# A nanobody against a helical face of a DNA polymerase

The surface this nanobody covers is mostly helical, with aromatic and aliphatic side chains lying among polar ones. It belongs to a DNA polymerase from an Anaerolineae bacterium, and the sequence shown may be a single domain. All structures and binding effects described here are computed, not measured.

Target: MSTALELGRTGWQSYLEAAKALPDLPPIAPEDEIVRDDLVRRAREFASMLKERFDVDRVILFGSLVHSAWFTPDSDVDLAVEGLSGSDYWLAWRLMEDAFPGRSVDLVDLAEVSDSLRVTIETHGERL

Starting nanobody: EVQLVESGGGLVQAGGSLRLSCVASGINIRDSLVAWYRQPPGNERDWVATIIDDDTEYADSVKGRFTVSRDNAKNTLYLQMNSLEPEDTATYYCWDLFHQIWGQGTLVTVSS

A model of the two together, with the target as the first chain:
């Protein structure tokens, strides 16, 4: 199995779940916006740690944390990285789980995803 | 301006087939997530089908009967609907997840 499939199951999962949850998602509630803002802040801090410790090239936040239209308090934290391989990838994934306890995380390797997913993440994600 | 235009709807006998088209402009369908939905008369809009890369996903009610596809060169998403049933009667829409834009819809009526 490819590294991306093994580690993240599918990089498309949050986008697919958003499509299935339609139609009319309401505007994000103020209390949910606070949760989302906190998660985004923590994702930026984690991205900084990845860049320092593992010298990664890019970290991109994607999925529901970026797209408030389908964010919920239980939303996953989805990060895409470039420049992280081998045992460092596994360690980074474990550190991500520790940084977001009790919450599902997805750490996607930009080099291993399909061209279509890579373009989607680069176009619609938030570079950290 | 981003626009999605559905076409191909109409009246068809149960057991028949129709092919719907969703033509996108102002976006590149390859770089966005555009999927099919339907709204039966008097009911809420439901997800029908999505295509991502070469992977397809379908609502259980249409699996084995409907096929979603796209032509990136024509910037068009398709829905091939076979073995149509009266319960498939609905206005069919495509929707762009990232721009949160619906098309105008195309009506499919399946008579018994």
């Amino acid at each position: 199995m490819s590294t991306a499939l093994e580690l993240g199951r599918t990089g498309w999962q949050s986008y697919l779940e958003a499509a299935k949850a339609l139609p009319d998602l309401p505007p994000i509630a103020p209390e949910d916006e606070i949760v989302r803002d906190d998660l985004v802040r923590r994702a930026r801090e984690f991205a900084s740690m990845l860049k320092e410790r593992f010298d990664v090239d890019r970290v991109i936040l994607f999925g529901s944390l970026v797209h408030s239209a389908w964010f919920t308090p239980d939303s996953d934290v989805d990060l895409a990285v470039e420049g992280l391989s081998g045992s460092d990838y596994w360690l980074a994934w474990r550190l991500m789980e520790d940084a977001f306890p009790g919450r599902s995380v997805d750490l996607v390797d930009l080099a291993e995803v399909s061209d279509s997913l890579r373009v989607t993440i680069e176009t619609h994600g938030e570079r950290l | 301006e981003v626009q999605l235009v559905e076409s191909g709807g109409g009246l068809v006998q149960a057991g028949g087939s129709l092919r719907l088209s969703c033509v996108a402009s102002g976006i590149n369908i390859r770089d966005s997530l555009v999927a099919w939905y339907r709204q039966p008369p008097g009911n809420e809009r439901d997800w029908v089908a999505t295509i991502i890369d070469d992977d397809t996903e379908y609502a259980d009610s249409v699996k084995g009967r409907f096929t979603v596809s796209r032509d990136n060169a024509k910037n068009t998403l398709y829905l091939q609907m076979n073995s149509l049933e009266p319960e498939d009667t609905a206005t069919y829409y495509c929707w762009d997840l990232f721009h949160q834009i619906w098309g105008q819809g195309t009506l499919v009526t399946v008579s018994s």

Numbering is sequential along each chain and follows no antibody scheme. All substitutions are in the binder, and each variant is built on and compared with the reference, the best design so far.

## CDR2 and CDR3

What does I52V/E57L/F98Q do to the starting design?

Predicted affinity is lower. In the reference, CDR2's Ile52 and Glu57 meet target Leu16, while CDR3's Phe98 sits in a pocket of target Tyr15, His67, Trp70, Thr120 and His124. The variant cannot be placed reliably, and no single substitution can be blamed.

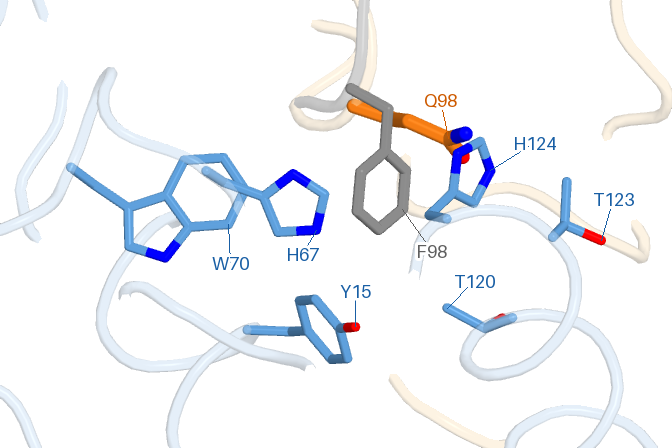
F98Q overlaid on the earlier pose near target Tyr15, Trp70 and His124, with the old side chain gray, the new orange and target residues blue. The close-ups each come from a single predicted structure, whose polar contacts are dashed; the discussion ignores those that don't recur across predictions.

How does T50R fare?

It lowers predicted affinity. Thr50 in CDR2 rests against target Leu16, where a long, charged arginine may fit poorly, although the variant's pose is too uncertain to show this.

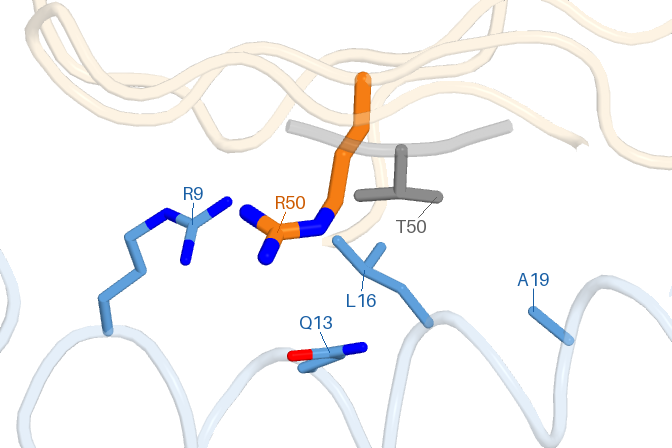
T50R with target Arg9, Gln13, Leu16 and Ala19.

What happens with F98S?

Predicted affinity drops, so the starting design remains the reference. No dependable pose emerges, but a small, polar serine presumably cannot replace the phenyl ring in the target's largely aromatic pocket.

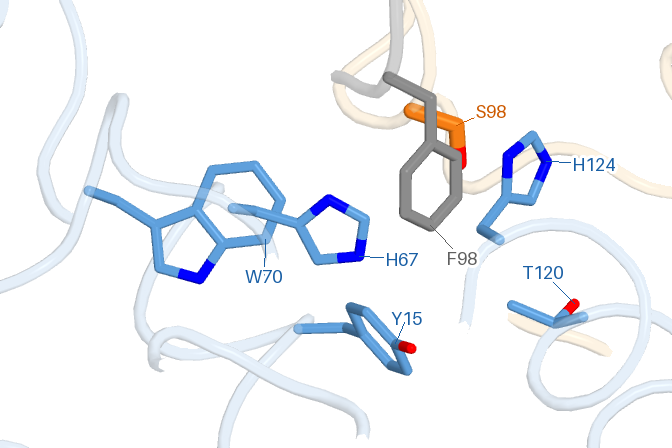
F98S overlaid on the earlier pose, among target Tyr15, His67 and Trp70.

What comes of I52E/D55I/H99D?

Predicted affinity is higher, and this becomes the reference. In CDR2, Glu52 keeps isoleucine's contact with target Trp12 but not Leu16, and Ile55 reaches target Thr10, where aspartate had no steady partner. CDR3 position 99 makes no lasting contact either way. Elsewhere, binder Arg30 gains a backbone hydrogen bond to target Ser116, and binder Leu97 meets target Leu22. The added packing may help, but the credit belongs to the set.

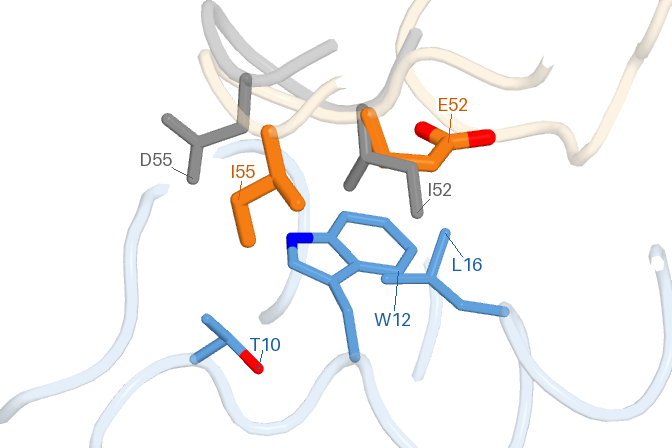
I52E and D55I with target Thr10, Trp12 and Leu16.

## CDR1 and its neighboring loops

What is the effect of D31Y?

It raises predicted affinity and is carried forward. Like aspartate, Tyr31 in CDR1 touches target Val119 and makes a backbone hydrogen bond to His124. It gives up one to target Thr120, but lies against Ser116 and hydrogen-bonds to Asp115. The ring plausibly helps by covering more of this helix. Nearby, binder Asp53 and Arg30 form hydrogen bonds to target Ser116, the latter replacing its backbone bond, and binder Leu33 reaches target Trp70.

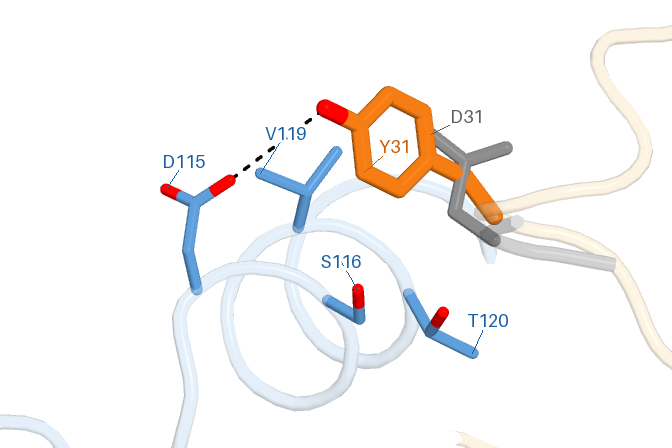
D31Y with target Asp115, Ser116, Val119 and Thr120.

How does Y31Q/I55G/E57F compare?

Predicted affinity is far lower, and the pose is uncertain. The variant removes the Tyr31 ring, the Ile55 side chain now resting on target Trp12, and the charge behind Glu57's salt bridge to target Lys20. Any of these could matter.

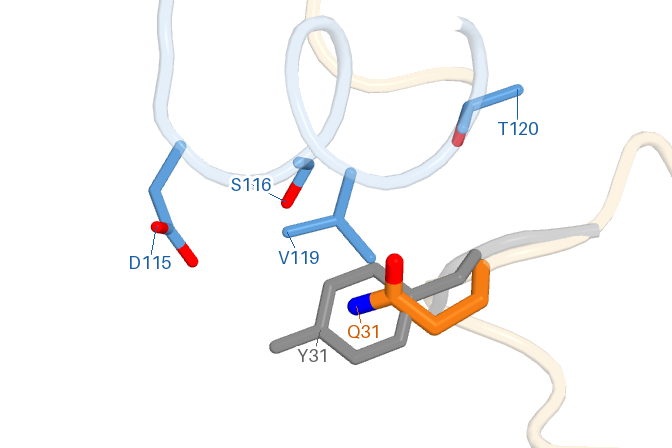
Y31Q overlaid on the earlier pose, near target Asp115, Ser116 and Val119.

What about E52V alone?

Predicted affinity falls sharply. Glu52 lies against target Trp12, seemingly a suitable neighbor for valine, yet the variant has no reliable placement. The contacts do not explain the loss.

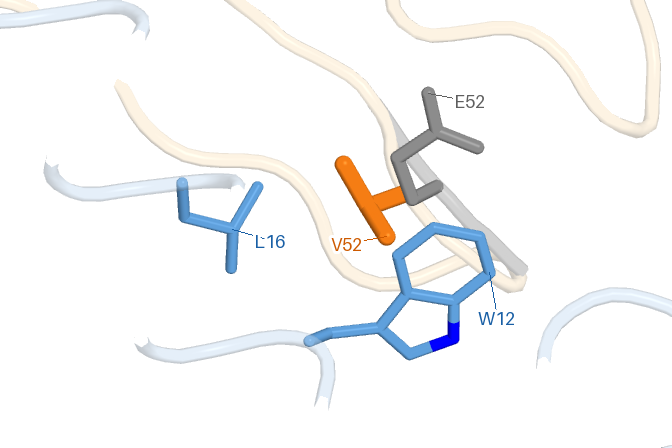
E52V overlaid on the earlier pose, beside target Trp12 and Leu16.

Where does N28D/R30E/Q100D lead?

It gives higher predicted affinity and a new reference. In CDR1, Glu30 keeps a hydrogen bond to target Ser116 but loses arginine's salt bridge to Asp115, while position 28 has no steady contact before or after. In CDR3, Asp100 loses glutamine's faint touch on target Ala69 and Trp70. No new contact accounts for the gain, though the added negative charge may contribute.

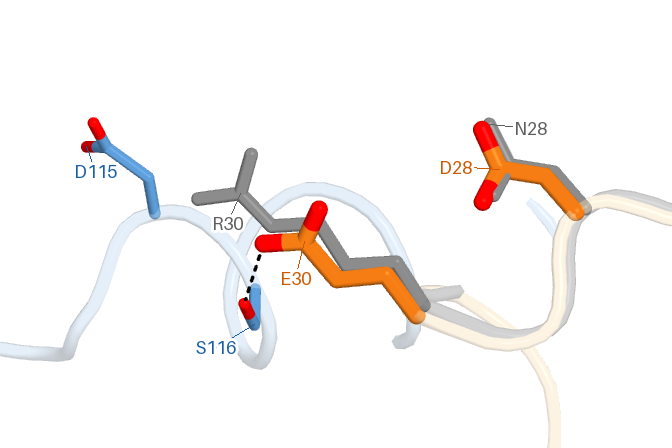
R30E and N28D with target Asp115 and Ser116.

## The aromatic pocket

What does E30I/W95I/F98W change?

Predicted affinity is much lower. Ile30 cannot keep the hydrogen bond to target Ser116, and CDR3's Ile95 only grazes target Leu22, where tryptophan covered Leu22 and Pro23. Binder Tyr31 also loses its bond to target His124, and binder Leu97 its contact with target Ala18. Trp98 retains the pocket contacts, so the cost may lie elsewhere.

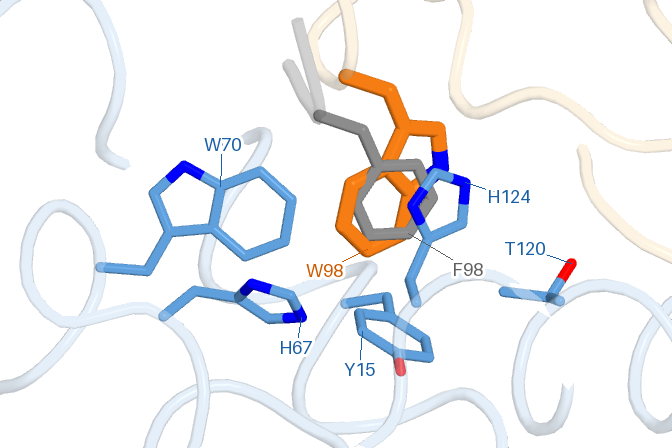
F98W among target Tyr15, His67, Trp70 and His124.

How does F98S behave in the current reference?

The result is far lower predicted affinity, with no trustworthy pose. The substitutions adopted so far apparently cannot compensate for taking the ring out of the pocket.

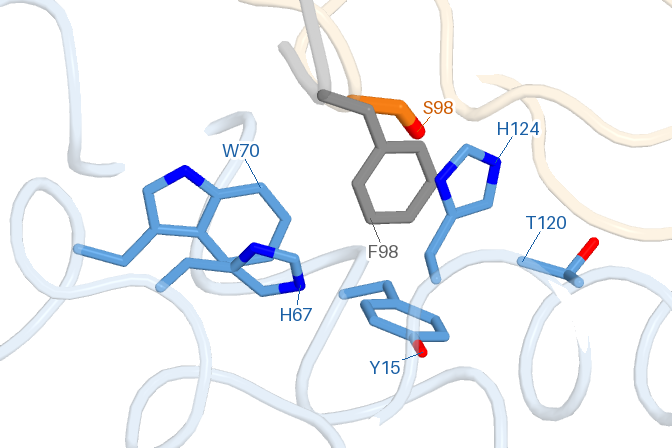
F98S overlaid on the earlier pose, near target Tyr15, Trp70 and His124.

## The surface around target Trp12 and Leu16

What follows from E52V/I55D/D99H?

Predicted affinity is lower. Val52 touches target Trp12 and Leu16, as Glu52 does in this reference. Asp55 merely brushes target Thr10, whereas isoleucine lay against Thr10 and Trp12, and His99 skims target His124. Lost packing at 55 may contribute, though its effect is not isolated.

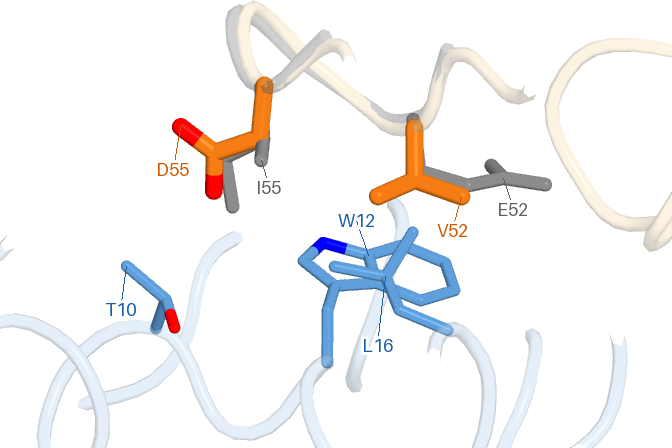
E52V and I55D with target Thr10, Trp12 and Leu16.

What does the charge reversal E57R do?

It leaves predicted affinity far lower and the pose unresolved. Glu57 rests on target Leu16 and paired with target Lys20 in an earlier reference, so arginine may be repelled there or simply be too bulky.

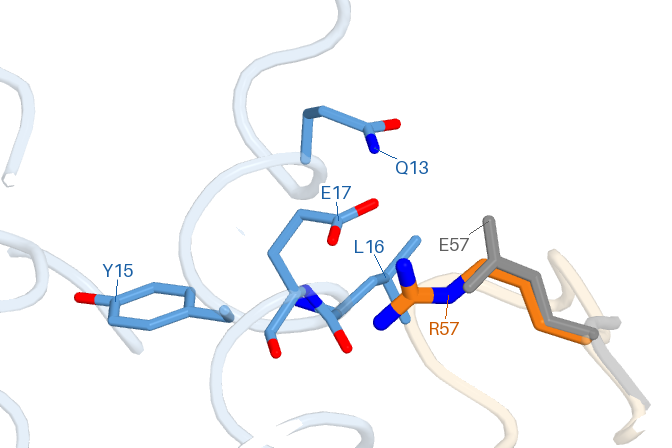
E57R overlaid on the earlier pose, near target Gln13, Leu16 and Glu17.

How does E52L/E57Q/F98Y turn out?

Predicted affinity drops steeply. The variant neutralizes the CDR2 glutamates beside target Leu16 and adds a hydroxyl to the ring in the pocket. Without a dependable structure, the cause stays open.

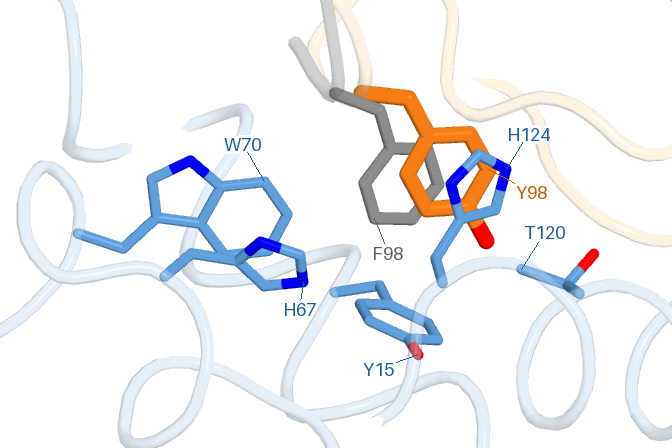
F98Y overlaid on the earlier pose, among target Tyr15, His67 and Trp70.

And L33E/E52Q/F98I?

Predicted affinity is much lower, with no clear binding mode. CDR1's Leu33 sits against target Tyr15 and Trp70, where burying a charge is probably costly. However, the acid at 52 and the ring at 98 disappear at the same time.

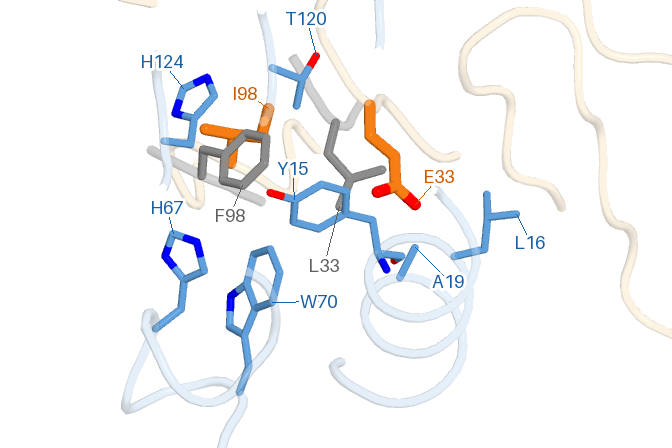
F98I and L33E overlaid on the earlier pose, near target Tyr15 and Trp70.

What happens when E52I restores the starting residue?

Predicted affinity is far lower. Ile52 still meets target Trp12 and Leu16, but binder Leu33 loses target Trp70, binder Asp53 loses its hydrogen bond to target Ser116, and binder Glu30 switches to a backbone bond with that serine. Together with E52V, this suggests that glutamate offers more than local packing, perhaps through its charge or by positioning the loops.

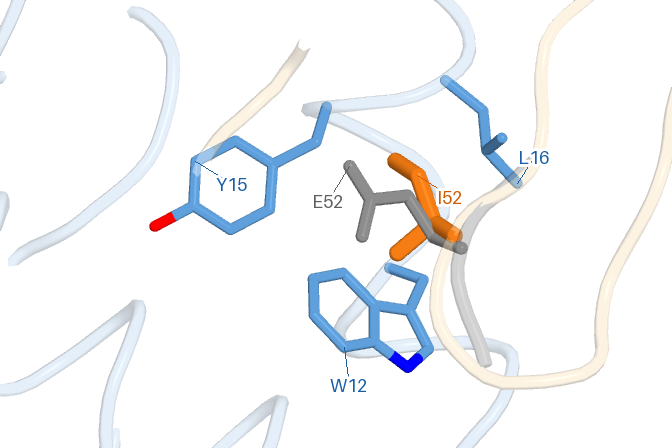
E52I with target Trp12, Tyr15 and Leu16.

## Across the three loops

What is the outcome of Y31R/A35P/D53R?

Predicted affinity falls a long way, and the binder cannot be placed with confidence. Arginines replace Tyr31, which covers target Ser116 and Val119, and Asp53, which hydrogen-bonds to target Trp12, Ser114 and Ser116. Binder Ala35 hardly reaches target Ala19, but proline could distort the backbone at the end of CDR1.

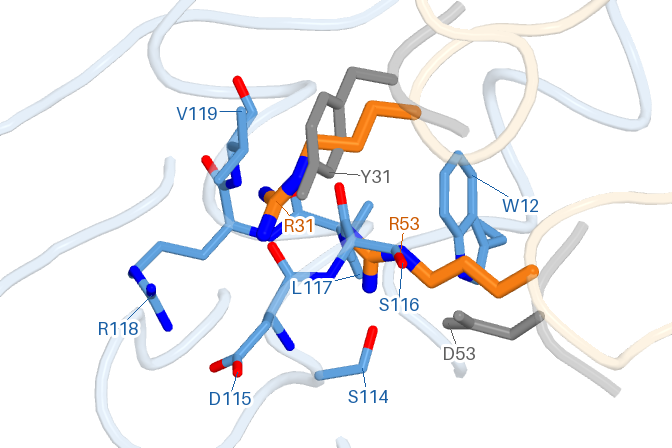
Y31R and D53R overlaid on the earlier pose, near target Trp12, Ser114, Ser116 and Val119.

How does A35S/L97I/F98L fare?

It has much lower predicted affinity. In CDR3, Ile97 keeps target Ala19 and Trp70 but loses Ala18 and Leu22, while Leu98 no longer reaches target Trp70 or Thr120. Ser35 loses a marginal touch on target Ala19, and binder Leu33 and Asp53 let go of target Trp70 and Ser116, respectively. Both CDR3 residues remain hydrophobic, which suggests that shape also matters.

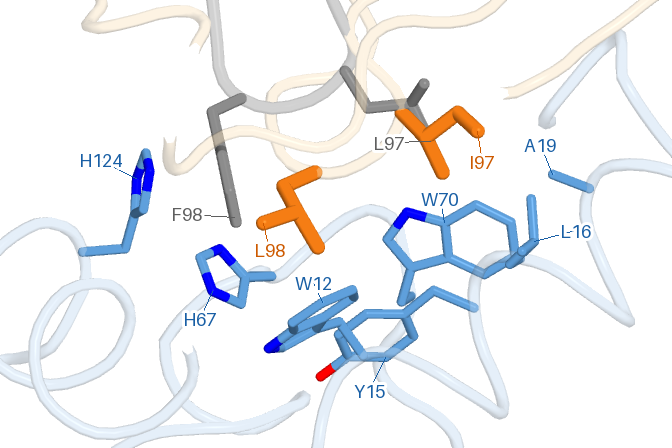
F98L and L97I with target Tyr15, Ala19, His67 and Trp70.

## The whole interface

The best design carries N28D/R30E/D31Y/I52E/D55I/H99D/Q100D. Its predicted affinity is far higher than that of the starting nanobody, and its interface is modelled with confidence.

Final nanobody: EVQLVESGGGLVQAGGSLRLSCVASGIDIEYSLVAWYRQPPGNERDWVATIEDDITEYADSVKGRFTVSRDNAKNTLYLQMNSLEPEDTATYYCWDLFDDIWGQGTLVTVSS

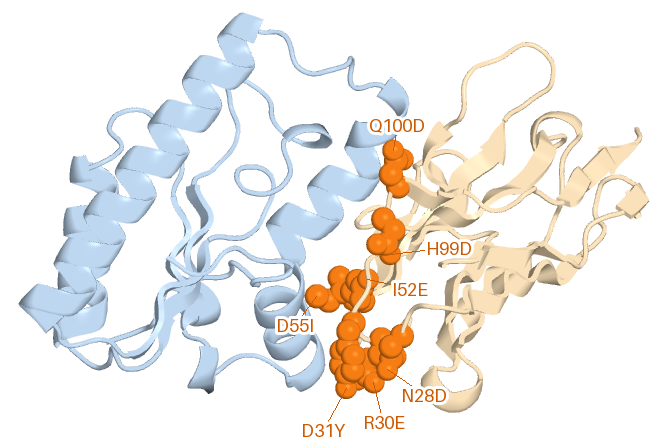
The final complex, with the target pale blue, the binder pale orange and side chains that differ from the start as orange spheres.

The predictions favor a hydrophobic center, with binder Phe98 in the aromatic pocket and Leu33, Trp95 and Leu97 covering the adjoining surface. Framework Tyr37 and Trp47, never varied, extend the contact around target Ala19. At the edges, single substitutions support tyrosine at binder position 31, threonine over arginine at 50, and glutamate at 52 and 57. Binder Ile55, the hydrogen-bonding Asp53 and the acids at 28, 30, 99 and 100 are supported only in combination.

The predictions most clearly disfavor serine at binder position 98, valine or isoleucine at 52, and arginine at 50 or 57. Every variant that replaces Phe98 has lower predicted affinity, so that ring is best kept.